Interviewer: The target is a SAV-6107-like HEPN domain-containing protein from Dermatophilaceae: MPAATTFDLLDRARSTLVRAHRSSTTNDRYIEAHLAALRSAAAVVSARAPRQVGRSHAPMRDTWTTLATLTPELTEWADYFALCGARRGALEAGEIASPREADDLLRDSETFHGLALAALGLPFETGAVDLGLAVAGRR

The starting binder is a nanobody: QLQLVESGGGLVQAGGSLRLSCTASGSAIAMGWFRQGPGKEREFVASIRRIGGRTYYVDSVKGRFTISRDNAKNTLYLQMNSLKSEDTAVYYCAAEYGSGRDDAEHWGKGTRVTVSS

Predicted starting complex, target first:
């Protein structure tokens, strides 16, 4: 089982996905979805980093590279979210995300959260985030 | 910023096939193809997202065209089969932040496809 810090990061990622679903603007949805992906990545890094990896609170720019190094099967996802990070910066600087852009990233971040759980050997629920949202959206 | 270079256009008889390529100078969240026929507005043809391989097609090309990409080479492909005269157009490679037409930020110069009877 991963350490308590790893579980905290996974819980924070899940909560952030819920916030992204509830966001009132497309920019907030995109930003929250990307943050959730980052927290999912940080959880995997936290669990897999050698004891000598000093500050695992590396700047966001380093998290995706570190993930790809420690978890090569997630390399394409790491590269993808690194590109999305540049877009997130532009949105924070005043550009406007389209609804499709934000919804696509949220969907991708939900998928990635499941992949992070699988990489950690934890119970993989297709609807872990959907369970919180599917109760509301079933009707 | 991102440079896109298309190739593979040409003259082909109806029912024939062509394969278009687009080499990008860097990575994009999604890439796609648009086309503009003589006297027509530019229209979306197909796109593919960098992650998951999700693809989208305009209805008129489904079953005949196949989009694919090689992320390691930053290269986008469009395999066009069973070509029809209405497929005659300049085909443009595009890079997008999202899927579909509403997010394209960069365009290539285009490659001409002419389908003769």
């Amino acid at each position: 089982m991963p350490a308590a810090t790893t579980f905290d990061l996974l819980d924070r990622a899940r909560s952030t996905l819920v916030r992204a679903h509830r966001s009132s603007t497309t920019n907030d949805r995109y930003i929250e979805a990307h943050l959730a992906a980052l927290r999912s990545a940080a959880a995997v890094v936290s669990a897999r980093a050698p004891r000598q990896v000093g500050r695992s609170h590396a700047p966001m720019r380093d998290t995706w590279t570190t993930l790809a190094t420690l978890t090569p099967e997630l390399t394409e996802w790491a590269d993808y979210f690194a590109l999305c990070g540049a877009r997130r910066g532009a949105l924070e600087a005043g550009e406007i995300a389209s609804p499709r852009e934000a919804d696509d990233l949220l969907r991708d971040s939900e998928t990635f959260h499941g992949l992070a759980l699988a990489a950690l050997g934890l119970p993989f629920e297709t609807g872990a985030v959907d369970l919180g949202l599917a109760v509301a959206g079933r009707r | 910023q991102l440079q896109l270079v298309e190739s593979g256009g040409g003259l082909v008889q109806a029912g024939g096939s062509l394969r278009l390529s687009c080499t990008a100078s860097g990575s994009a969240i999604a890439m796609g193809w648009f086309r503009q026929g003589p006297g027509k507005e530019r229209e979306f043809v197909a796109s593919i997202r960098r992650i998951g391989g999700r693809t989208y097609y305009v209805d008129s090309v489904k079953g005949r065209f196949t989009i694919s990409r090689d992320n390691a080479k930053n290269t986008l492909y469009l395999q066009m089969n069973s070509l029809k005269s209405e497929d005659t157009a300049v085909y443009y490679c595009a890079a997008e932040y999202g899927s579909g037409r509403d997010d394209a930020e960069h365009w290539g110069k285009g490659t001409r496809v002419t389908v003769s009877s």

Where do the two meet?

Designer: On a mostly helical patch of the target. I number each chain sequentially, without an antibody scheme. The binder's Ile29 rests on target Leu83 and Cys84, and its Ile51 on Glu76, Trp77 and Tyr80. Binder Arg49 hydrogen-bonds to target Tyr80 and forms salt bridges with Asp104 and Asp108, while binder Arg50 pairs with Glu76 and leans on Leu83.

The binder's Tyr97 lies against target Arg87, and its Ser99 makes hydrogen bonds with target Arg100 and Asp104. Like charges also meet: binder Arg54 is near target Arg107, and binder Asp103 near target Glu101.

Every structure and outcome here is a computer prediction, not a measurement.

Interviewer: What does Arg54→Lys do to the binder?

Designer: That mutant scores far below the start. Arg54 lies against target Arg107 despite their shared positive charge, and with lysine the binder has no reliable predicted placement. Since lysine keeps the charge, I infer that arginine's reach, or its flat, hydrogen-bonding guanidinium group, matters here.

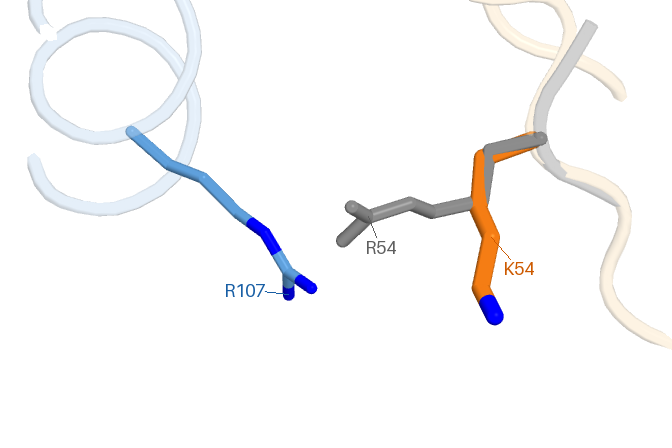
Arg54→Lys is laid onto the earlier design's pose beside target Arg107, with the old side chain gray, the new one orange and the target blue. Throughout, dashed lines are the polar contacts of just the one model drawn; a bond that most other predictions lack is treated as absent in the text.

Interviewer: How about Ser27→Phe with Ile51→Thr?

Designer: Together they score far below the start. Ser27 only grazes target Leu83, whereas Ile51 nestles against Glu76, Trp77 and Tyr80. The mutant's contacts are too uncertain to read. A bulky ring at 27 might not fit, or threonine's hydroxyl might suit the aromatic patch poorly, but the pair doesn't separate these possibilities.

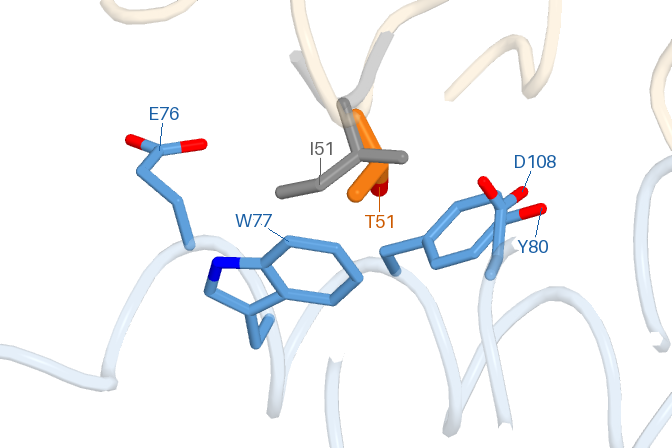
Ile51→Thr is laid onto the earlier pose, near target Glu76, Trp77, Tyr80 and Asp108.

Interviewer: And Arg54→Leu with Tyr97→Leu?

Designer: This one scores below the start. The original side chains lie against target Arg107 and Arg87 respectively, and each has a flat, polar end that leucine lacks. No dependable arrangement emerges for the mutant, so I can't say which loss matters.

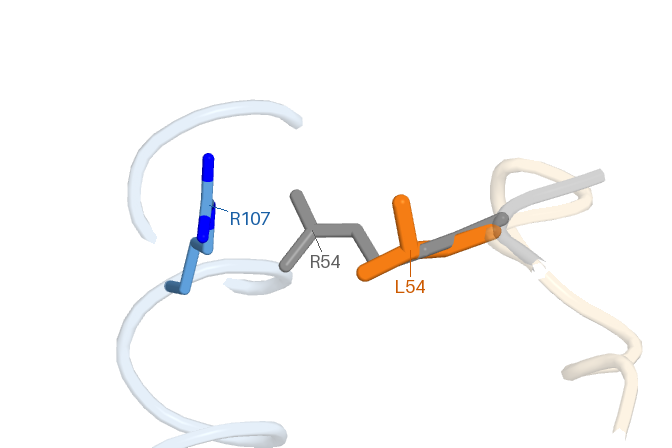
Arg54→Leu is overlaid on the earlier pose, next to target Arg107.

Interviewer: What happens with Ile51→Phe alone?

Designer: It scores far below the start. Isoleucine fits against target Glu76, Trp77 and Tyr80, but with phenylalanine the binder's position becomes uncertain. Both are hydrophobic, so the likely problem is shape: a broad, rigid ring may need more room than this patch offers.

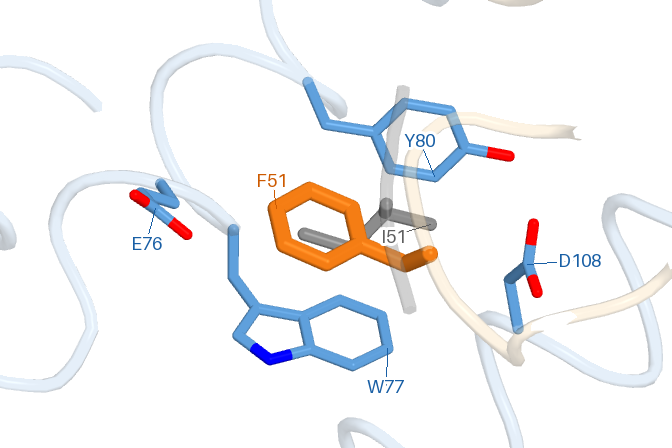
Ile51→Phe is shown with target Glu76, Trp77, Tyr80 and Asp108.

Interviewer: And Ile29→Leu?

Designer: That also scores far below the start, which remains the best design so far. Ile29 covers target Leu83 and Cys84, while the leucine mutant has no trustworthy interface. These side chains are isomers, with isoleucine branching closer to the backbone. That suggests the position depends on exact shape as well as hydrophobicity.

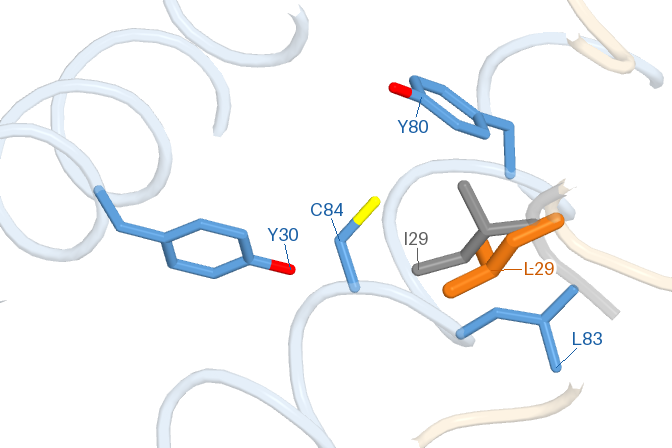
Ile29→Leu appears among target Tyr30, Tyr80, Leu83 and Cys84.

Interviewer: What about Ala28→Thr with Ile51→Met?

Designer: The pair scores above the start and becomes the best design so far, so both mutations carry forward. Thr28 only brushes target Leu83, as alanine does, and Met51 keeps isoleucine's partners, Glu76, Trp77 and Tyr80. Elsewhere, binder Tyr97 gains contact with target Glu101, and binder Asp103 is no longer close to that like charge. Flexible methionine might let the binder settle differently, but neither mutation can take the credit alone.

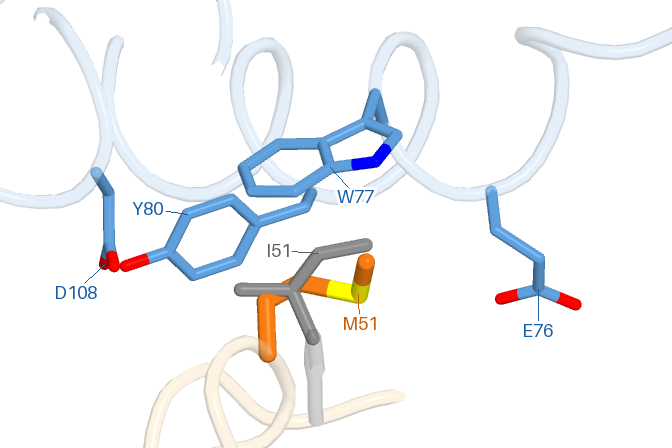
Ile51→Met is shown beside target Glu76, Trp77, Tyr80 and Asp108.

Interviewer: On that background, what do Tyr97→Leu and Gly100→Ala do?

Designer: The mutant scores about level with the best design so far, and neither mutation is kept. Binder Tyr97 touches target Arg87 and Glu101, whereas Leu97 has no lasting partner. Binder position 100 has none as either glycine or alanine. Tyrosine's contacts therefore seem dispensable in this combination, though nothing at the interface explains what makes up for them.

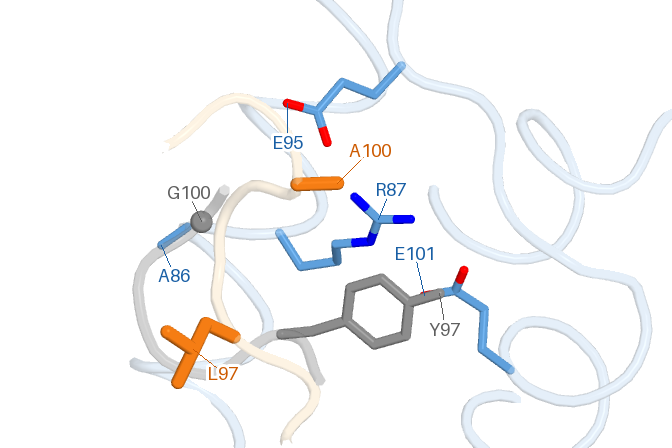
Tyr97→Leu and Gly100→Ala are drawn with target Ala86, Arg87, Glu95 and Glu101.

Interviewer: How does Ile29→Tyr fare with Arg54→Gln?

Designer: It scores far below the best design so far. In that design, Ile29 sits on target Leu83 and Cys84, and Arg54 makes a salt bridge with target Asp104 while lying against Arg107. The mutant can't be placed with confidence. Neutral glutamine cannot form that bridge, and tyrosine brings a large ring to a position where even leucine does poorly, so either could be responsible.

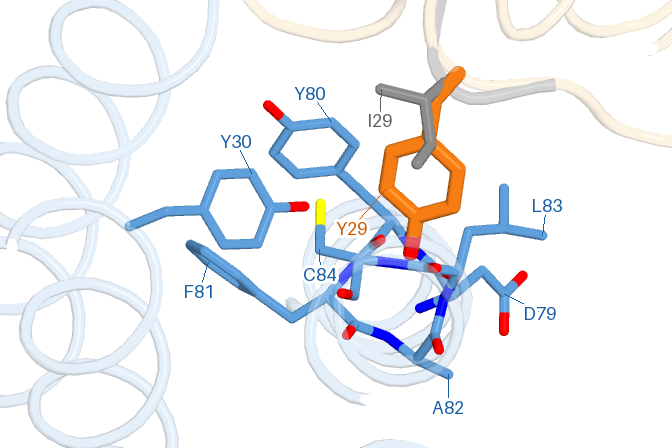
Ile29→Tyr is laid onto the earlier pose, among target residues including Tyr30, Tyr80, Leu83 and Cys84.

Interviewer: And Arg50→Val with Tyr97→Gln?

Designer: Those score far below the best design so far, where Arg50 now lies along target Tyr80 and Tyr97 meets Arg87 and Glu101. The prediction gives no settled view of the new contacts. Valine may be too short to replace arginine against the ring, and glutamine lacks tyrosine's broad face, but their effects are entangled.

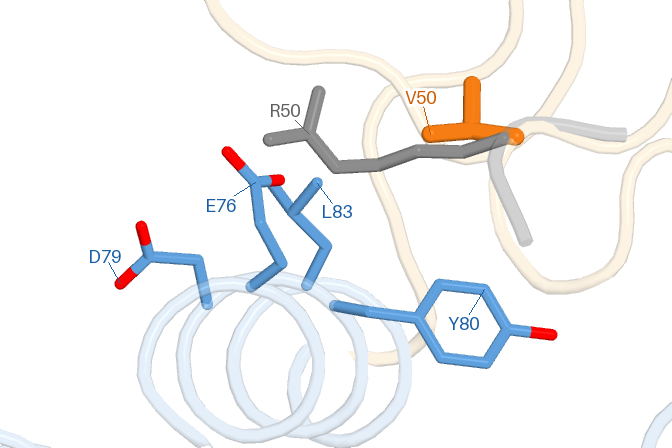
Arg50→Val is overlaid on the earlier pose, with target Glu76, Asp79, Tyr80 and Leu83.

Interviewer: What of Tyr97→Asp with Arg101→His?

Designer: This mutant scores below the best design so far. It gives up the ring that touches target Arg87 and Glu101, along with binder Arg101, which has no steady partner. Its placement is unresolved. Both mutations make the binder more negative, which could be unwelcome near the target's acidic Glu101 and Asp104.

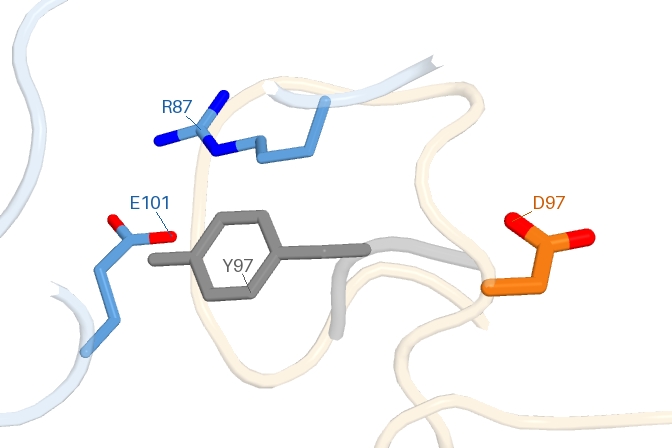
Tyr97→Asp is shown near target Arg87 and Glu101.

Interviewer: And Arg50→Ile with Gly100→Ile?

Designer: The combination scores far below the best design so far. Arg50 contacts target Tyr80, binder Gly100 has no persistent contact, and the mutant yields no clear binding arrangement. Losing arginine may be the cost, as with valine there. Yet glycine allows backbone bends that isoleucine resists, so a changed loop shape is also plausible.

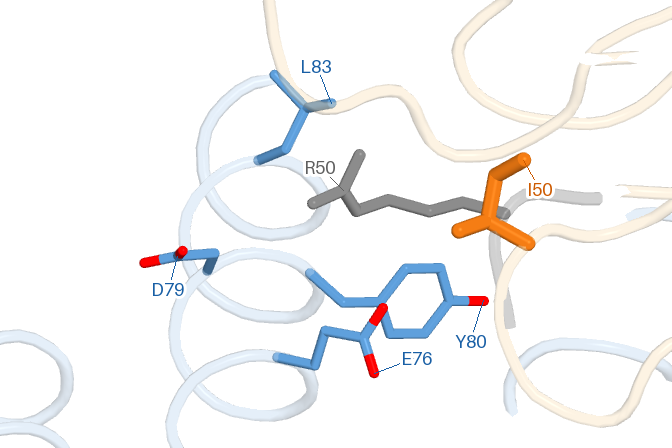
Arg50→Ile appears with target Glu76, Asp79, Tyr80 and Leu83.

Interviewer: What comes of Ser27→Trp with Thr28→Met?

Designer: A score far below the best design so far. Ser27 and Thr28 only skim target Leu83. Larger hydrophobic side chains could in principle cover more of that leucine, but the model finds no convincing way to seat this mutant. They may crowd the interface or disturb the loop carrying binder Ile29. A light contact need not mean spare room.

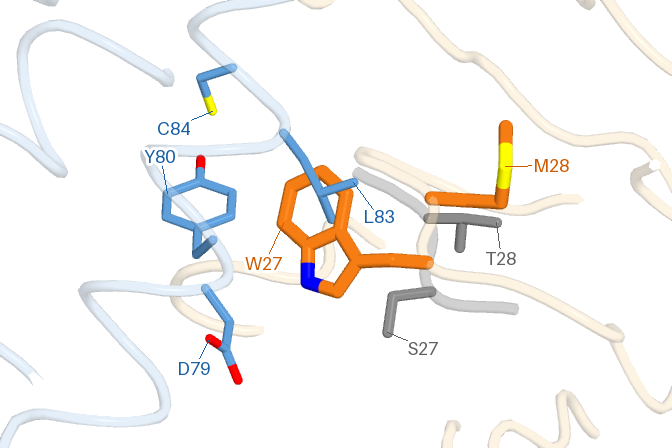
Ser27→Trp and Thr28→Met are laid onto the earlier pose, beside target Asp79, Tyr80, Leu83 and Cys84.

Interviewer: How about Tyr56→Leu with Tyr97→Phe?

Designer: That scores below the best design so far. There, binder Tyr56 lies against target Arg100 and Asp104 and hydrogen-bonds to the aspartate. Leu56 retains only the Arg100 contact. Phe97, lacking tyrosine's hydroxyl, loses target Arg87 and hardly reaches Glu101. The interface thins in both places, and either could contribute to the drop.

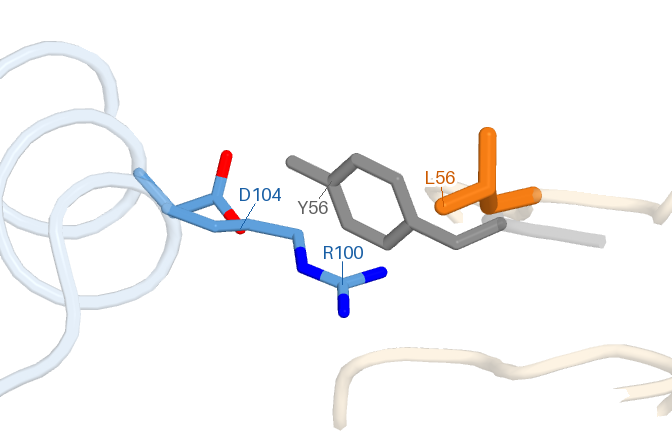
Tyr56→Leu is drawn with target Arg100 and Asp104.

Interviewer: And Tyr56→Gln with Glu96→Leu?

Designer: This mutant scores above the best design so far and replaces it, adding Gln56 and Leu96 to Thr28 and Met51. The contacts don't explain why. Gln56 gives up tyrosine's hydrogen bond to target Asp104 and only grazes Arg100. Binder position 96 has no steady target contact before or after, and binder Asp103 is again near the like charge of target Glu101.

Removing glutamate might help against an acidic site, or leucine might support the binder's own loop, but neither mutation is isolated. At least in this pair, the Tyr56 hydrogen bond is expendable.

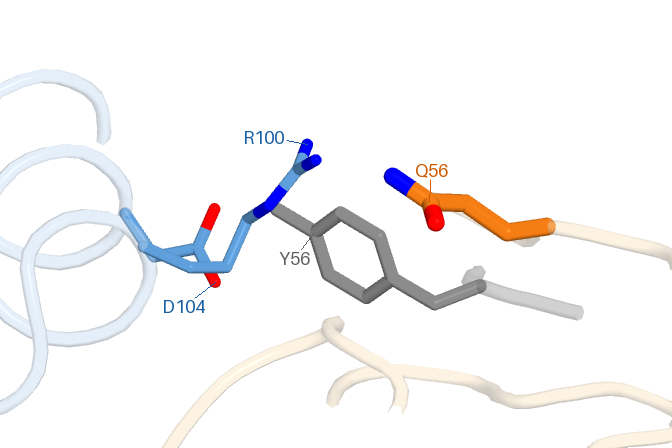
Tyr56→Gln is shown beside target Arg100 and Asp104.

Interviewer: What do Ile29→Met and Arg50→His do?

Designer: They score far below the new best design so far. Met29 keeps target Leu83 and Cys84 and also reaches Arg87, while His50 rests on Tyr80 as arginine does. The partners alone don't account for the fall. It may reflect the loss of isoleucine's branched shape or of arginine's length and charge, since touching the same residues doesn't guarantee an equally good fit.

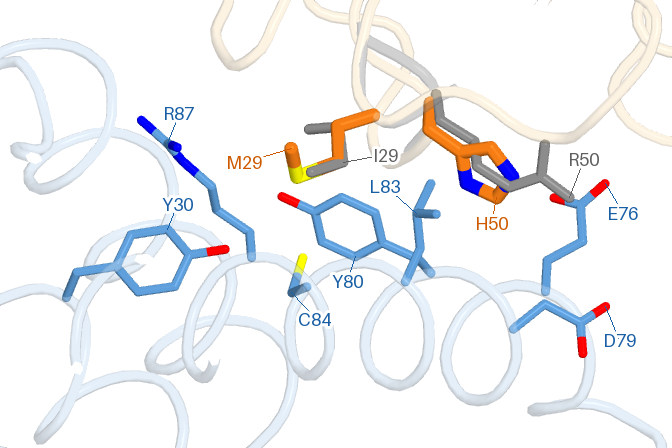
Ile29→Met and Arg50→His appear among target residues including Tyr80, Leu83, Cys84 and Arg87.

Interviewer: And Tyr97→Trp by itself?

Designer: Tryptophan scores below the best design so far, so tyrosine stays. Both lie against target Arg87 and Glu101. The larger ring gains no new partner, and I suspect it fits less comfortably beside those charged side chains.

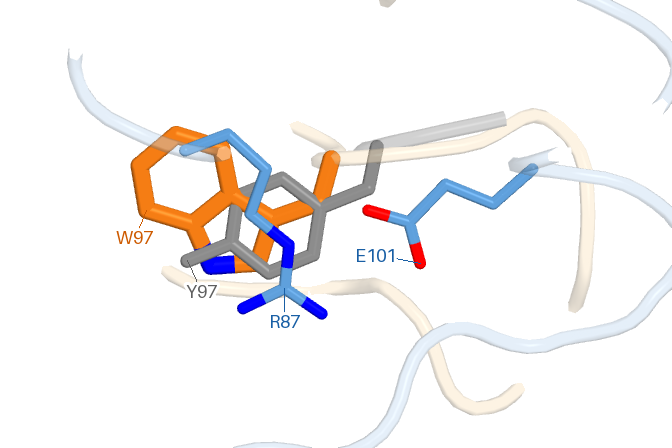
Tyr97→Trp is drawn with target Arg87 and Glu101.

Interviewer: What about Met51→Val?

Designer: Valine scores above the best design so far and is carried forward. It touches the same target residues as methionine: Glu76, Trp77 and Tyr80. As the only mutation, it gets the credit. A compact hydrophobic side chain may fill this spot with less flexibility to give up on binding. That fits phenylalanine's poor showing. Threonine has a similar shape but is polar, and its result is mixed up with Ser27→Phe.

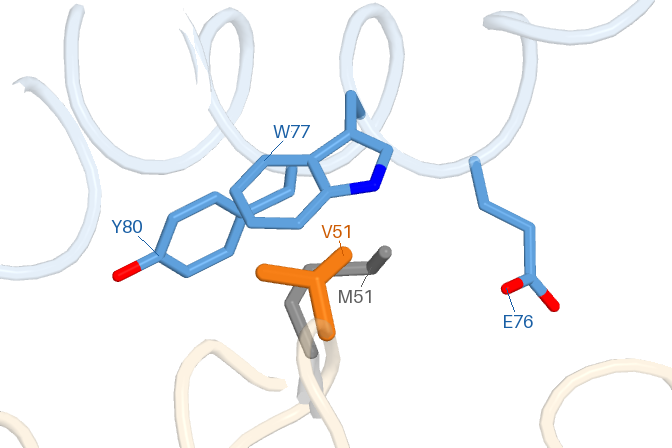
Met51→Val is shown against target Glu76, Trp77 and Tyr80.

Interviewer: And Tyr97→Ser with Asp103→Ser?

Designer: That pair scores far below the best design so far. Where Tyr97 meets target Arg87 and Glu101, Ser97 merely brushes the glutamate. Binder Asp103, though close to that negative charge, hydrogen-bonds to Ser98 in a target loop, and Ser103 holds no steady contact. Any relief from repulsion seems outweighed by what the two mutations remove.

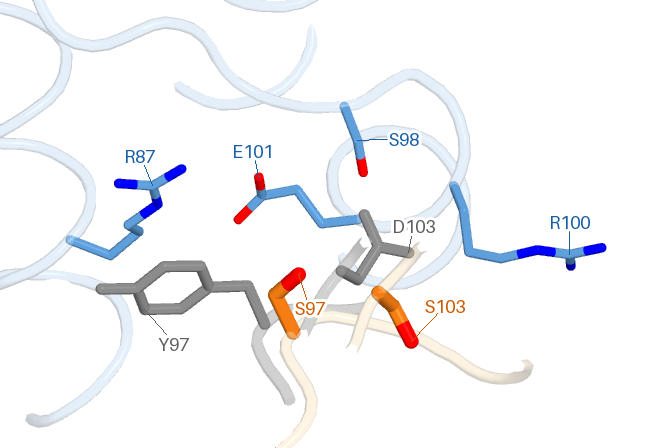
Tyr97→Ser and Asp103→Ser are drawn with target Arg87, Ser98, Arg100 and Glu101.

Interviewer: Which design comes out on top overall?

Designer: The one carrying Ala28→Thr, Ile51→Val, Tyr56→Gln and Glu96→Leu. It scores far above the start, and its interface is predicted with confidence. Its sequence is: QLQLVESGGGLVQAGGSLRLSCTASGSTIAMGWFRQGPGKEREFVASIRRVGGRTQYVDSVKGRFTISRDNAKNTLYLQMNSLKSEDTAVYYCAALYGSGRDDAEHWGKGTRVTVSS

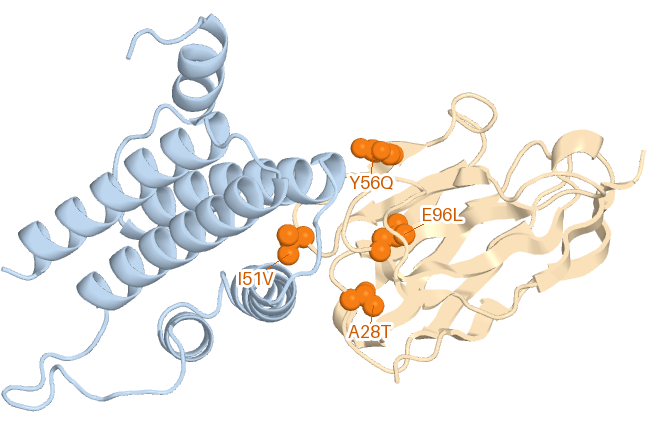
The whole final complex is shown with the target pale blue, the binder pale orange and the side chains that differ from the start as orange spheres.

Interviewer: So what does this target want from a binder?

Designer: The predictions favor closely fitted aliphatic side chains around target Tyr80. Binder Ile29 covers Tyr80, Leu83 and Cys84, and Val51 meets Glu76, Trp77 and Tyr80.

They also favor arginines alongside. Binder Arg49 and Arg54 both form salt bridges with target Asp104 and Asp108, and binder Arg50 lies on Tyr80 and Leu83. Arg49 also hydrogen-bonds to Tyr80, but is never varied, and Arg50 changes only in pairs, so the evidence is most direct for Arg54.

Polar side chains complete the modelled interface, with hydrogen bonds from binder Gln56 to target Arg100, binder Ser99 to target Asp104, and binder Asp103 to target Ser98. Tyrosine suits binder position 97, against target Arg87 and Glu101, although leucine scores about level when paired with Gly100→Ala. The binder's Thr28 and Leu96 belong to favored pairs, with their separate value unknown.

The predictions disfavor leucine at binder position 29, phenylalanine at 51, lysine at 54 and tryptophan at 97. Paired mutations also argue against bulk at 27 and 28, and against reducing both 97 and 103 to serine. At this site, keeping a side chain's charge or hydrophobicity appears to be insufficient unless its shape fits too.